A tyrosine on a surface loop, met by several binder side chains, marks this site on a type II toxin-antitoxin system VapC family toxin from Cyanophyceae. The binder is an 85-residue helical minibinder. All structures and binding outcomes here are computed predictions, and none comes from an assay.

Target sequence: MKSNILLDTGLLVAIVNRREAFHQWATQATANLSYPFFSCEAVITEACFLLQNVYGGEDAVMGLVMSKKIVIPFQFSEEVDAIRELMQRYRSVPMSFADACVVRMSKLIGGSSIFTIDSDFYIYRKNRKEMIDLIIPDGI

Starting binder: MGEFQELFEKAEELFEDLLEAIEEAGVDIDLDRKAVEDVVDYVVFMKIMVGIEADEVVKRNEKEIRKKLKKYSDEDIEKIKEILR

Here is the predicted structure of the unmutated complex.
Amino acid sequence: MKSNILLDTGLLVAIVNRREAFHQWATQATANLSYPFFSCEAVITEACFLLQNVYGGEDAVMGLVMSKKIVIPFQFSEEVDAIRELMQRYRSVPMSFADACVVRMSKLIGGSSIFTIDSDFYIYRKNRKEMIDLIIPDGI
Amino acid sequence: MGEFQELFEKAEELFEDLLEAIEEAGVDIDLDRKAVEDVVDYVVFMKIMVGIEADEVVKRNEKEIRKKLKKYSDEDIEKIKEILR
Repeated sequence: MKSNILLDTGLLVAIVNRREAFHQWATQATANLSYPFFSCEAVITEACFLLQNVYGGEDAVMGLVMSKKIVIPFQFSEEVDAIRELMQRYRSVPMSFADACVVRMSKLIGGSSIFTIDSDFYIYRKNRKEMIDLIIPDGI
Repeated sequence: MGEFQELFEKAEELFEDLLEAIEEAGVDIDLDRKAVEDVVDYVVFMKIMVGIEADEVVKRNEKEIRKKLKKYSDEDIEKIKEILR
């Protein structure tokens, strides 16, 4: 059982929307994971935007936060310099604001893993060289 | 097996059971299958993943459910709502 699971946007959307290509993989991948999951407002904002044409999709995201299955411990206003530096370092990928927040959270929360369907996370490091532990589909 | 995975398995089972019950009640799901599946999926997710009673979900979303199921008769919509509760 792994704890301190960090959600990115694509994973959250895949869990909520049954029609996502990775929905079945994402739900099965939770077998070895403990809740609550952690995320940030940037991810919640992106997920709600992507789900606005999915029936009840935004309400489902809100419900996961209300029921504390997702907890939001991240305060961007205290992390601005770190986020700016991450986005500049990875601007050629590019790294989104939300991805920068999730990567920053992986440094702040010890023993954490990023739960994602985005292969760009193989590129990112939480320190200059330190690999991020990922829960990600095989072959991506 | 993790607690999240058990919830997702229960949600999938309930989703299929509710679609079957709706068909058995005489509602033609294929009239607008996407709309029926979307409503059922939403109610199941809220009940299983979020922990809100189906009665409350249906009651609070009455207007949106009717709008989504606008191709169906009032009688069929009431059958669907009763089965979802």

The binder's first helix lies along the target's Ile15, Thr27, Thr30 and Tyr35. Its second helix faces the target's Arg18, Arg19, Tyr55 and Asp59, and its third also reaches Tyr55. Each variant makes one substitution in the working design, the best so far, and is compared with it.

## Variant F8R

Q: After F8R, does the binder attach to the target better than before?

A: No, it is predicted to attach far less well. The binder's Phe8 rests against the target's Ile15 and Thr27. Arginine keeps Thr27 and hydrogen-bonds to the target's His23, but loses Ile15 and brings positive charge near the target's Arg18. Lost hydrophobic contact and repulsion may both contribute.

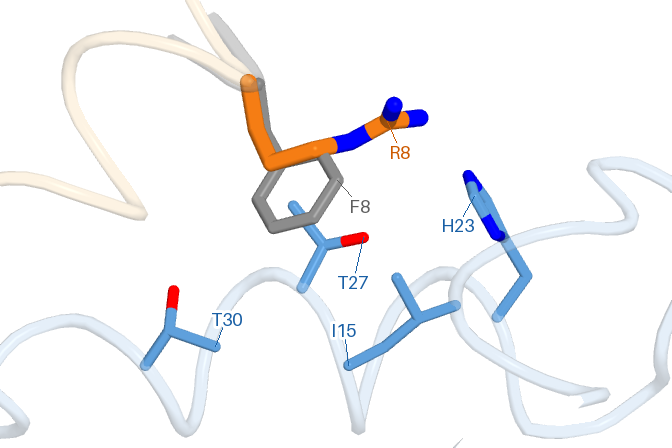
F8R beside the target's Ile15, His23, Thr27 and Thr30, with the old side chain gray, the new one orange and target residues blue. Here and below, any dashes link polar atoms that lie close in one sampled model; a bond that most other predictions lack is treated as absent in the text.

## Variant F8N

Q: Does F8N make the binder bind better?

A: No, predicted binding is far worse. Asparagine reaches only the target's Thr27. As with arginine, the binder's Phe4 picks up the target's Ile15 and leaves Lys69. Because asparagine is uncharged, the loss of the nonpolar ring is the likelier shared cause. Phe8 stays.

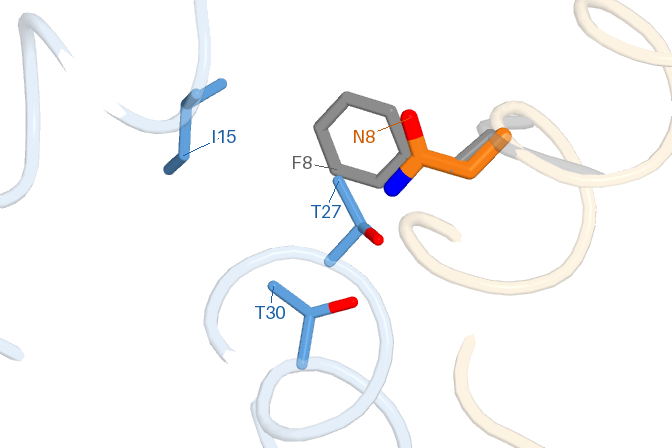
F8N with the target's Ile15, Thr27 and Thr30.

## Variant D38Y

Q: What verdict does D38Y earn?

A: Unfavourable; predicted binding drops sharply. The binder's Asp38, on the second helix, forms a salt bridge with the target's Arg19 and touches Tyr55. Tyrosine contacts the target's Val54 and Tyr55 but cannot supply the negative charge, which probably explains the drop. The binder's Lys34 also parts from Arg19.

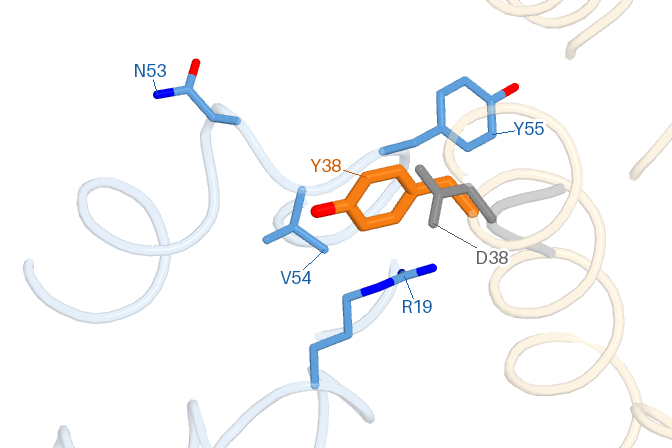
D38Y with the target's Arg19, Asn53, Val54 and Tyr55.

## Variant M49F

Q: Does M49F hurt binding?

A: No, predicted binding is essentially unchanged. The binder's Met49, on the second helix, makes a backbone hydrogen bond to the target's Lys69. Phenylalanine preserves it, adds one to the target's Ser67 and leans on Leu64. The additions bring no clear benefit, so Met49 stays.

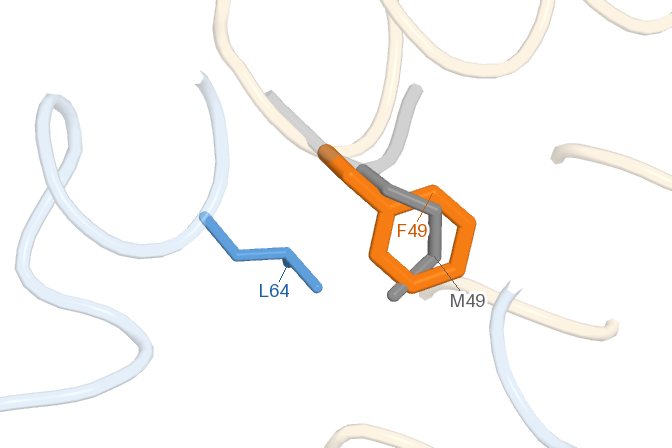
M49F with the target's Leu64.

## Variant D38F

Q: Does D38F weaken the interaction?

A: Yes, the modelled interaction is much weaker. Phenylalanine lies against the target's Arg19, Val54 and Tyr55, but the salt bridge to Arg19 is gone. Both aromatic replacements suggest that extra surface contact here cannot make up for the charge pair. Asp38 stays.

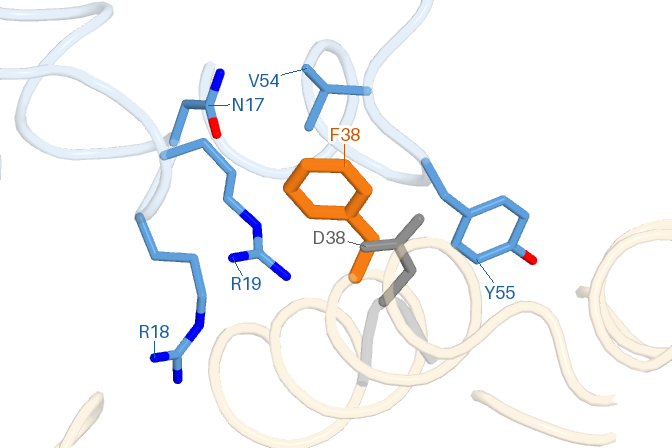
D38F with the target's Asn17, Arg18, Arg19, Val54 and Tyr55.

## Variant M46R

Q: Is the effect of M46R on affinity positive, negative or null?

A: Negative, and by a large predicted margin. The binder's Met46, on the second helix, rests against the target's Asp59, and arginine turns this into a salt bridge. The contacts alone do not explain the loss. Possibly, stripping water from the charged groups costs more than pairing them returns.

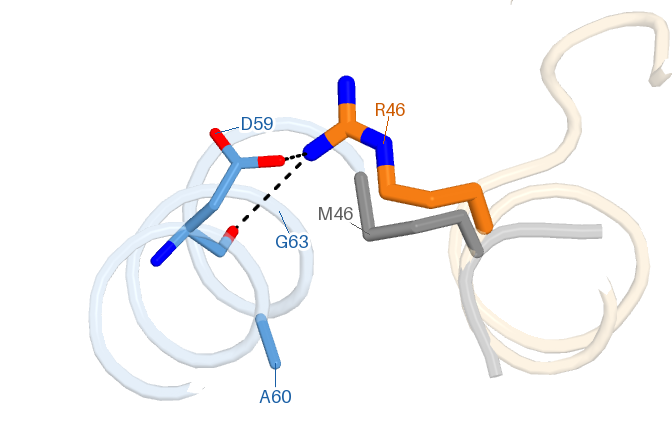
M46R with the target's Asp59, Ala60 and Gly63.

## Variant F4W

Q: With F4W, does the binder attach better?

A: Yes, it is predicted to attach better. The binder's Phe4, early in the first helix, sits among the target's Thr30, Tyr35, Phe37 and Lys69. Tryptophan keeps these and extends to Leu33 and Ser34, while the binder's Glu3 gains a hydrogen bond to the Tyr35 backbone. The larger ring appears to fill this pocket more completely. F4W enters the working design.

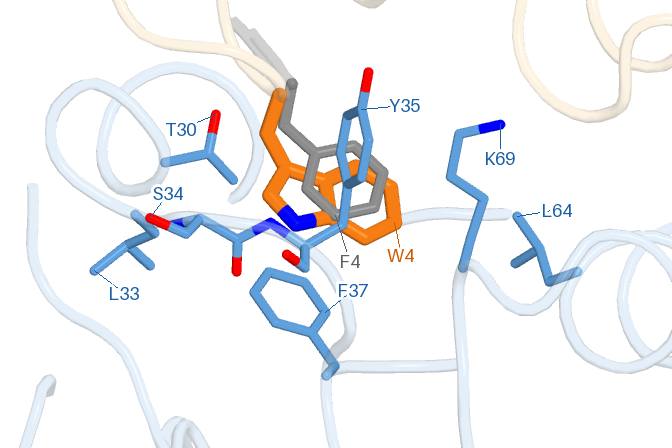
F4W with the target's Thr30, Leu33, Ser34, Tyr35, Phe37, Leu64 and Lys69.

## Variant F15Y

Q: Does F15Y improve binding?

A: No, predicted binding stays about the same. The binder's Phe15, on the first helix, lies against the target's Arg18, as does tyrosine, whose hydroxyl finds no target partner. The binder's Gln5 loses its backbone hydrogen bond to the target's Thr30 without evident cost. Phe15 stays.

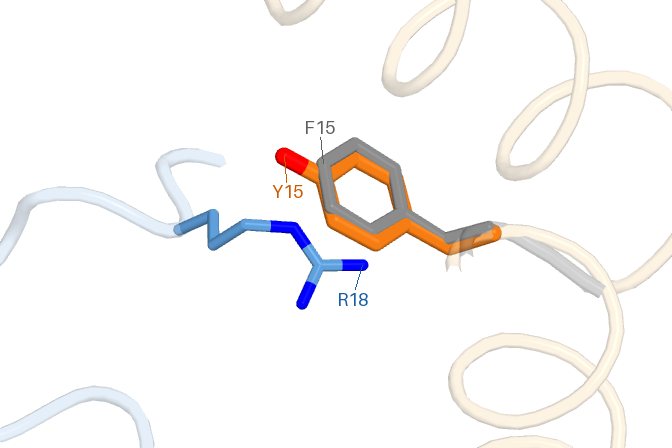
F15Y with the target's Arg18.

## Variant E64S

Q: What is the verdict on E64S?

A: Favourable; predicted binding goes up. The binder's Glu64, on the third helix, only grazes the target's Tyr55. Serine sits against that tyrosine and hydrogen-bonds to it, although the binder's Asp38 loses touch with Tyr55 and Glu3 with the target's Met1. A short hydroxyl side chain seems to fit here better than a long acidic one. E64S joins F4W in the working design.

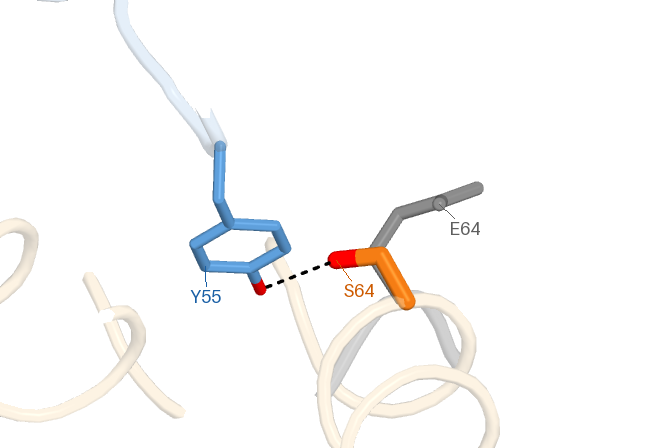
E64S with the target's Tyr55.

## Variant M1S

Q: Does M1S harm binding?

A: No, computed binding hardly changes. The binder's terminal Met1 just brushes the target's Ala31, and serine makes no lasting contact, so there is probably little to lose. Nearby, the binder's Trp4 gains a backbone hydrogen bond with the target's Leu33 as Glu3 loses its bond to Tyr35. Met1 stays.

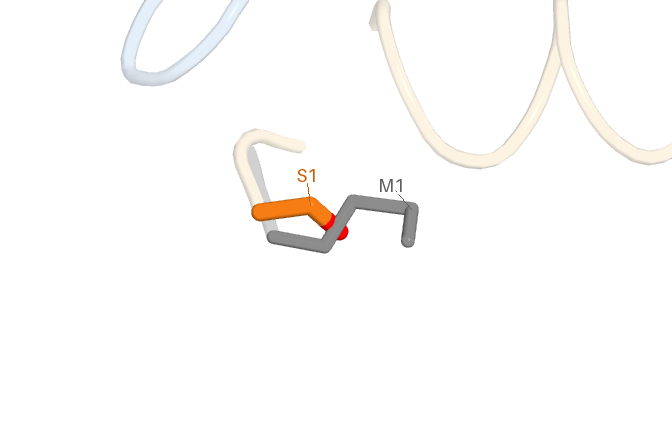
M1S, with no target residue near enough to be drawn.

## Variant K68H

Q: Does K68H weaken the interaction?

A: No, the modelled interaction is essentially unaffected. Lysine and histidine at this third-helix position both lean on the target's Tyr55, and the binder's Asp38 regains contact with that ring. A full positive charge seems unnecessary here. Lys68 stays.

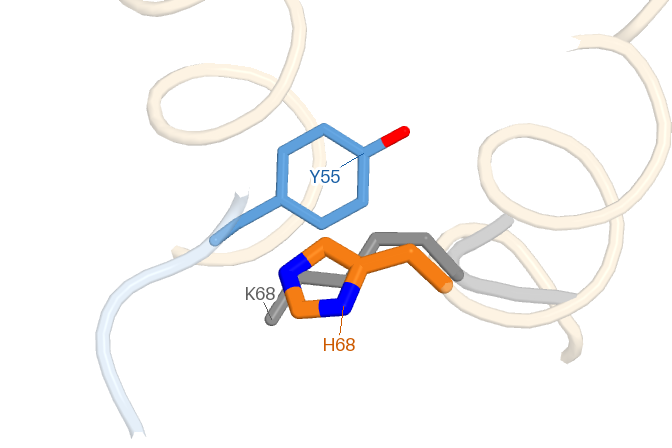
K68H with the target's Tyr55.

## Variant Y42F

Q: Is the effect of Y42F positive, negative or null?

A: Null, as predicted affinity holds level. The binder's Tyr42, on the second helix, covers the target's Tyr55, Gly56 and Asp59 and hydrogen-bonds to Asp59. Phenylalanine loses only the hydrogen bond, suggesting that the hydroxyl adds little. Tyr42 stays.

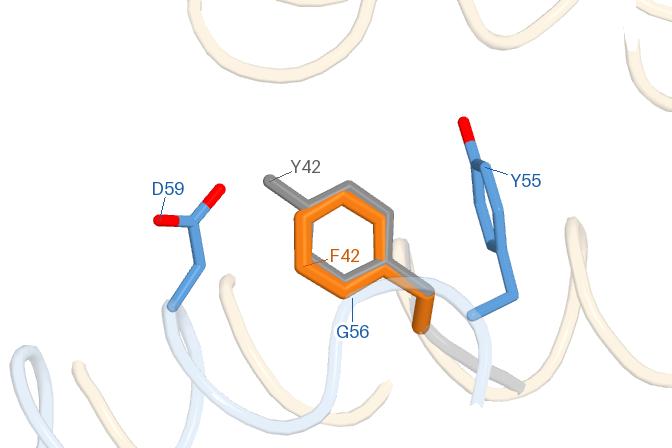
Y42F with the target's Tyr55, Gly56 and Asp59.

## Variant F15Y, with Ser64 present

Q: Now that the binder carries Ser64, does F15Y make it attach better?

A: No, it is predicted to attach about as before. Either ring rests on the target's Arg18, and no other contact changes. The hydroxyl again appears to offer nothing, and Phe15 stays.

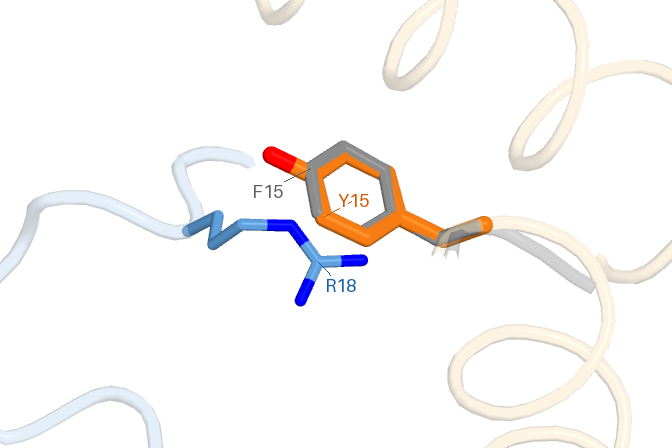
F15Y in the Ser64 background, with the target's Arg18.

## Variant L7D

Q: Does L7D make the binder bind better?

A: No, predicted binding stays about the same. In the working design, the binder's Leu7 on the first helix only skims the target's Tyr35 and Lys69. Aspartate hydrogen-bonds to Tyr35. The binder's Glu3 and Trp4 gain backbone bonds with the target's Leu33, while Gly2 loses its bond with Ala31. These changes may offset one another, and Leu7 stays.

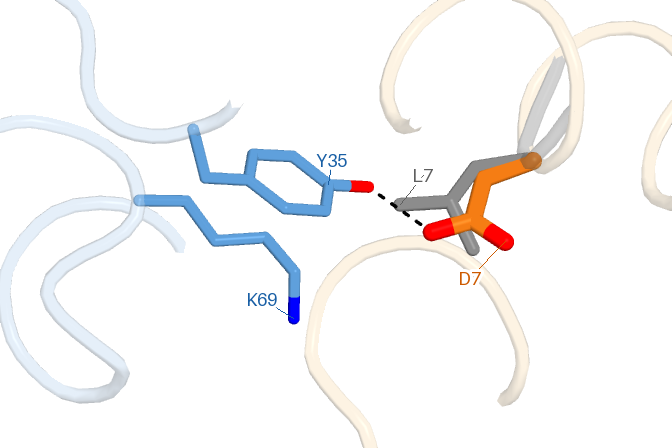
L7D with the target's Tyr35 and Lys69.

## Variant E3L

Q: What verdict does E3L earn?

A: Neutral; predicted binding is flat. The binder's Glu3 touches the target's Tyr35 and hydrogen-bonds to its backbone. Leucine gives up that bond and lies against the target's Ser34 and Tyr35, as neighbouring backbone bonds rearrange. The position seems to accept polar or nonpolar contact. Glu3 stays.

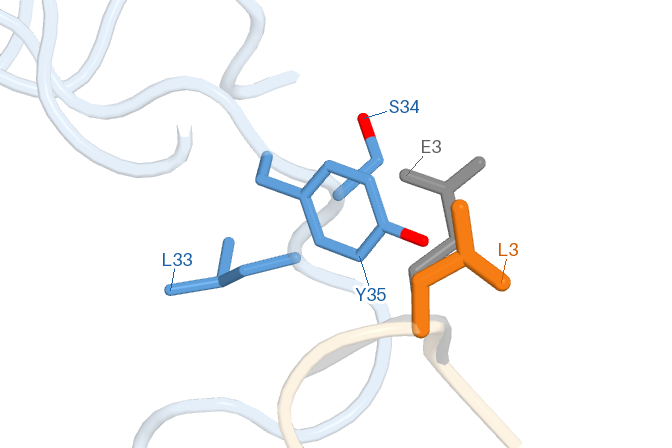
E3L with the target's Leu33, Ser34 and Tyr35.

## Variant G2M

Q: Does G2M hurt binding?

A: No, predicted binding is essentially unchanged. The binder's Gly2, just before the first helix, shares a backbone hydrogen bond with the target's Ala31. Methionine instead bonds through its backbone to the target's Ser34 and Tyr35 and rests on Tyr35, which the binder's Glu3 leaves. This looks like an even exchange, and Gly2 stays.

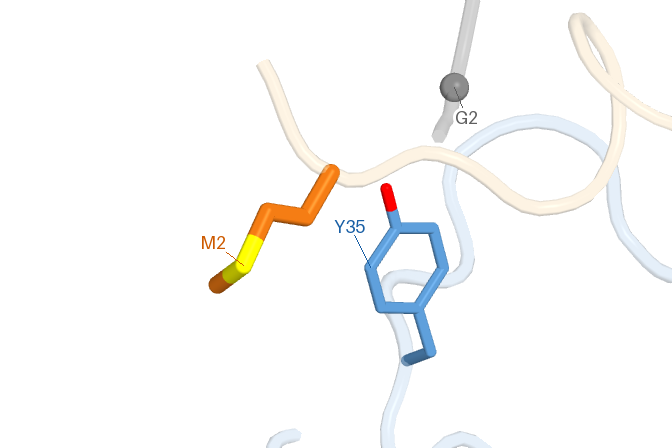
G2M with the target's Tyr35, the old binder overlaid on the new pose.

## Variant F15L

Q: Does F15L weaken the interaction?

A: No, the modelled interaction is about as strong. Leucine keeps the contact with the target's Arg18, so an aromatic ring appears optional. Elsewhere, the binder's Met46 reaches the target's Ala60 and the binder's Arg60 pairs with the target's Asp59, without a net gain. Phe15 stays.

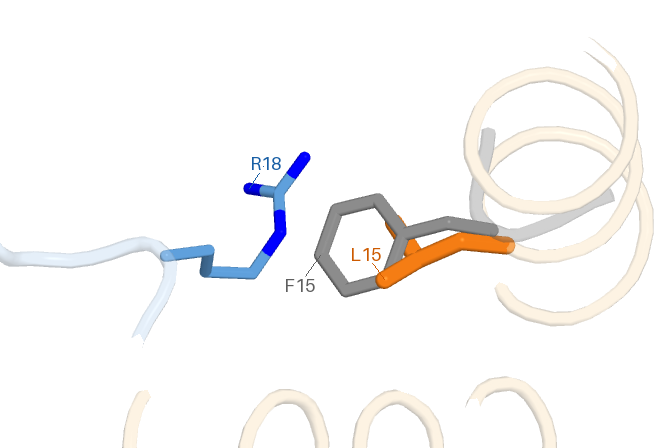
F15L with the target's Arg18.

## Variant L7A

Q: Is the effect of L7A on affinity positive, negative or null?

A: Null, according to the prediction. Leucine's marginal contacts shrink to alanine's faint touch on the target's Tyr35, and the binder's Glu3 and Trp4 again gain backbone bonds with the target's Leu33. Together with L7D, this suggests that the side chain contributes little once Trp4 is present. Leu7 stays.

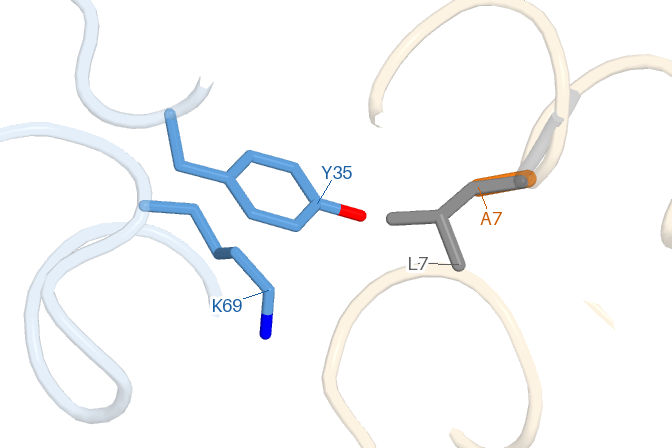
L7A with the target's Tyr35 and Lys69.

## What the target wants

The best design overall is F4W/E64S. It is predicted to bind far better than the starting binder, and its interface is modelled with confidence.

Final binder: MGEWQELFEKAEELFEDLLEAIEEAGVDIDLDRKAVEDVVDYVVFMKIMVGIEADEVVKRNEKSIRKKLKKYSDEDIEKIKEILR

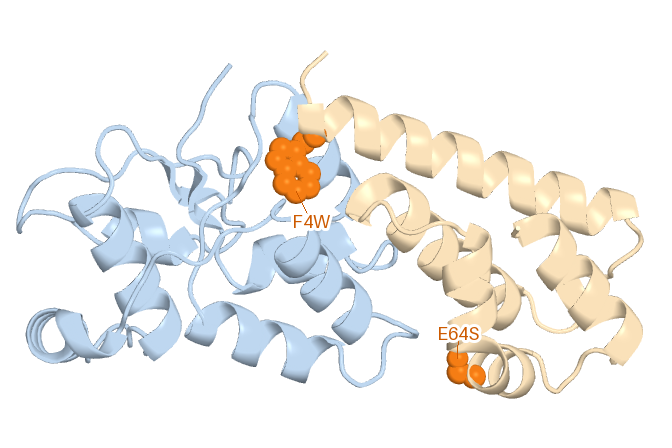
The whole final complex, with the target pale blue, the binder pale orange and the F4W/E64S side chains as orange spheres.

The predictions favour large nonpolar rings on the binder's first helix: tryptophan at position 4, in the pocket lined by the target's Thr30, Tyr35 and Phe37, and phenylalanine at position 8, over Ile15 and Thr27. They also favour aspartate at binder position 38, paired with the target's Arg19, methionine over arginine at 46, and a small hydroxyl at 64 that can bond to the target's Tyr55.

The binder's Glu12, Glu37 and Asp41 also pair with the target's arginines, and its Phe45 covers the target's Val16, Ala60 and Leu64, though no variant tests these positions. Binder positions 1, 2, 3, 7, 15, 42, 49 and 68 tolerate the substitutions tried.

The predictions argue against polar or charged replacements for the binder's Phe8, aromatic replacements for its Asp38, and arginine at 46, even though that arginine forms a new salt bridge.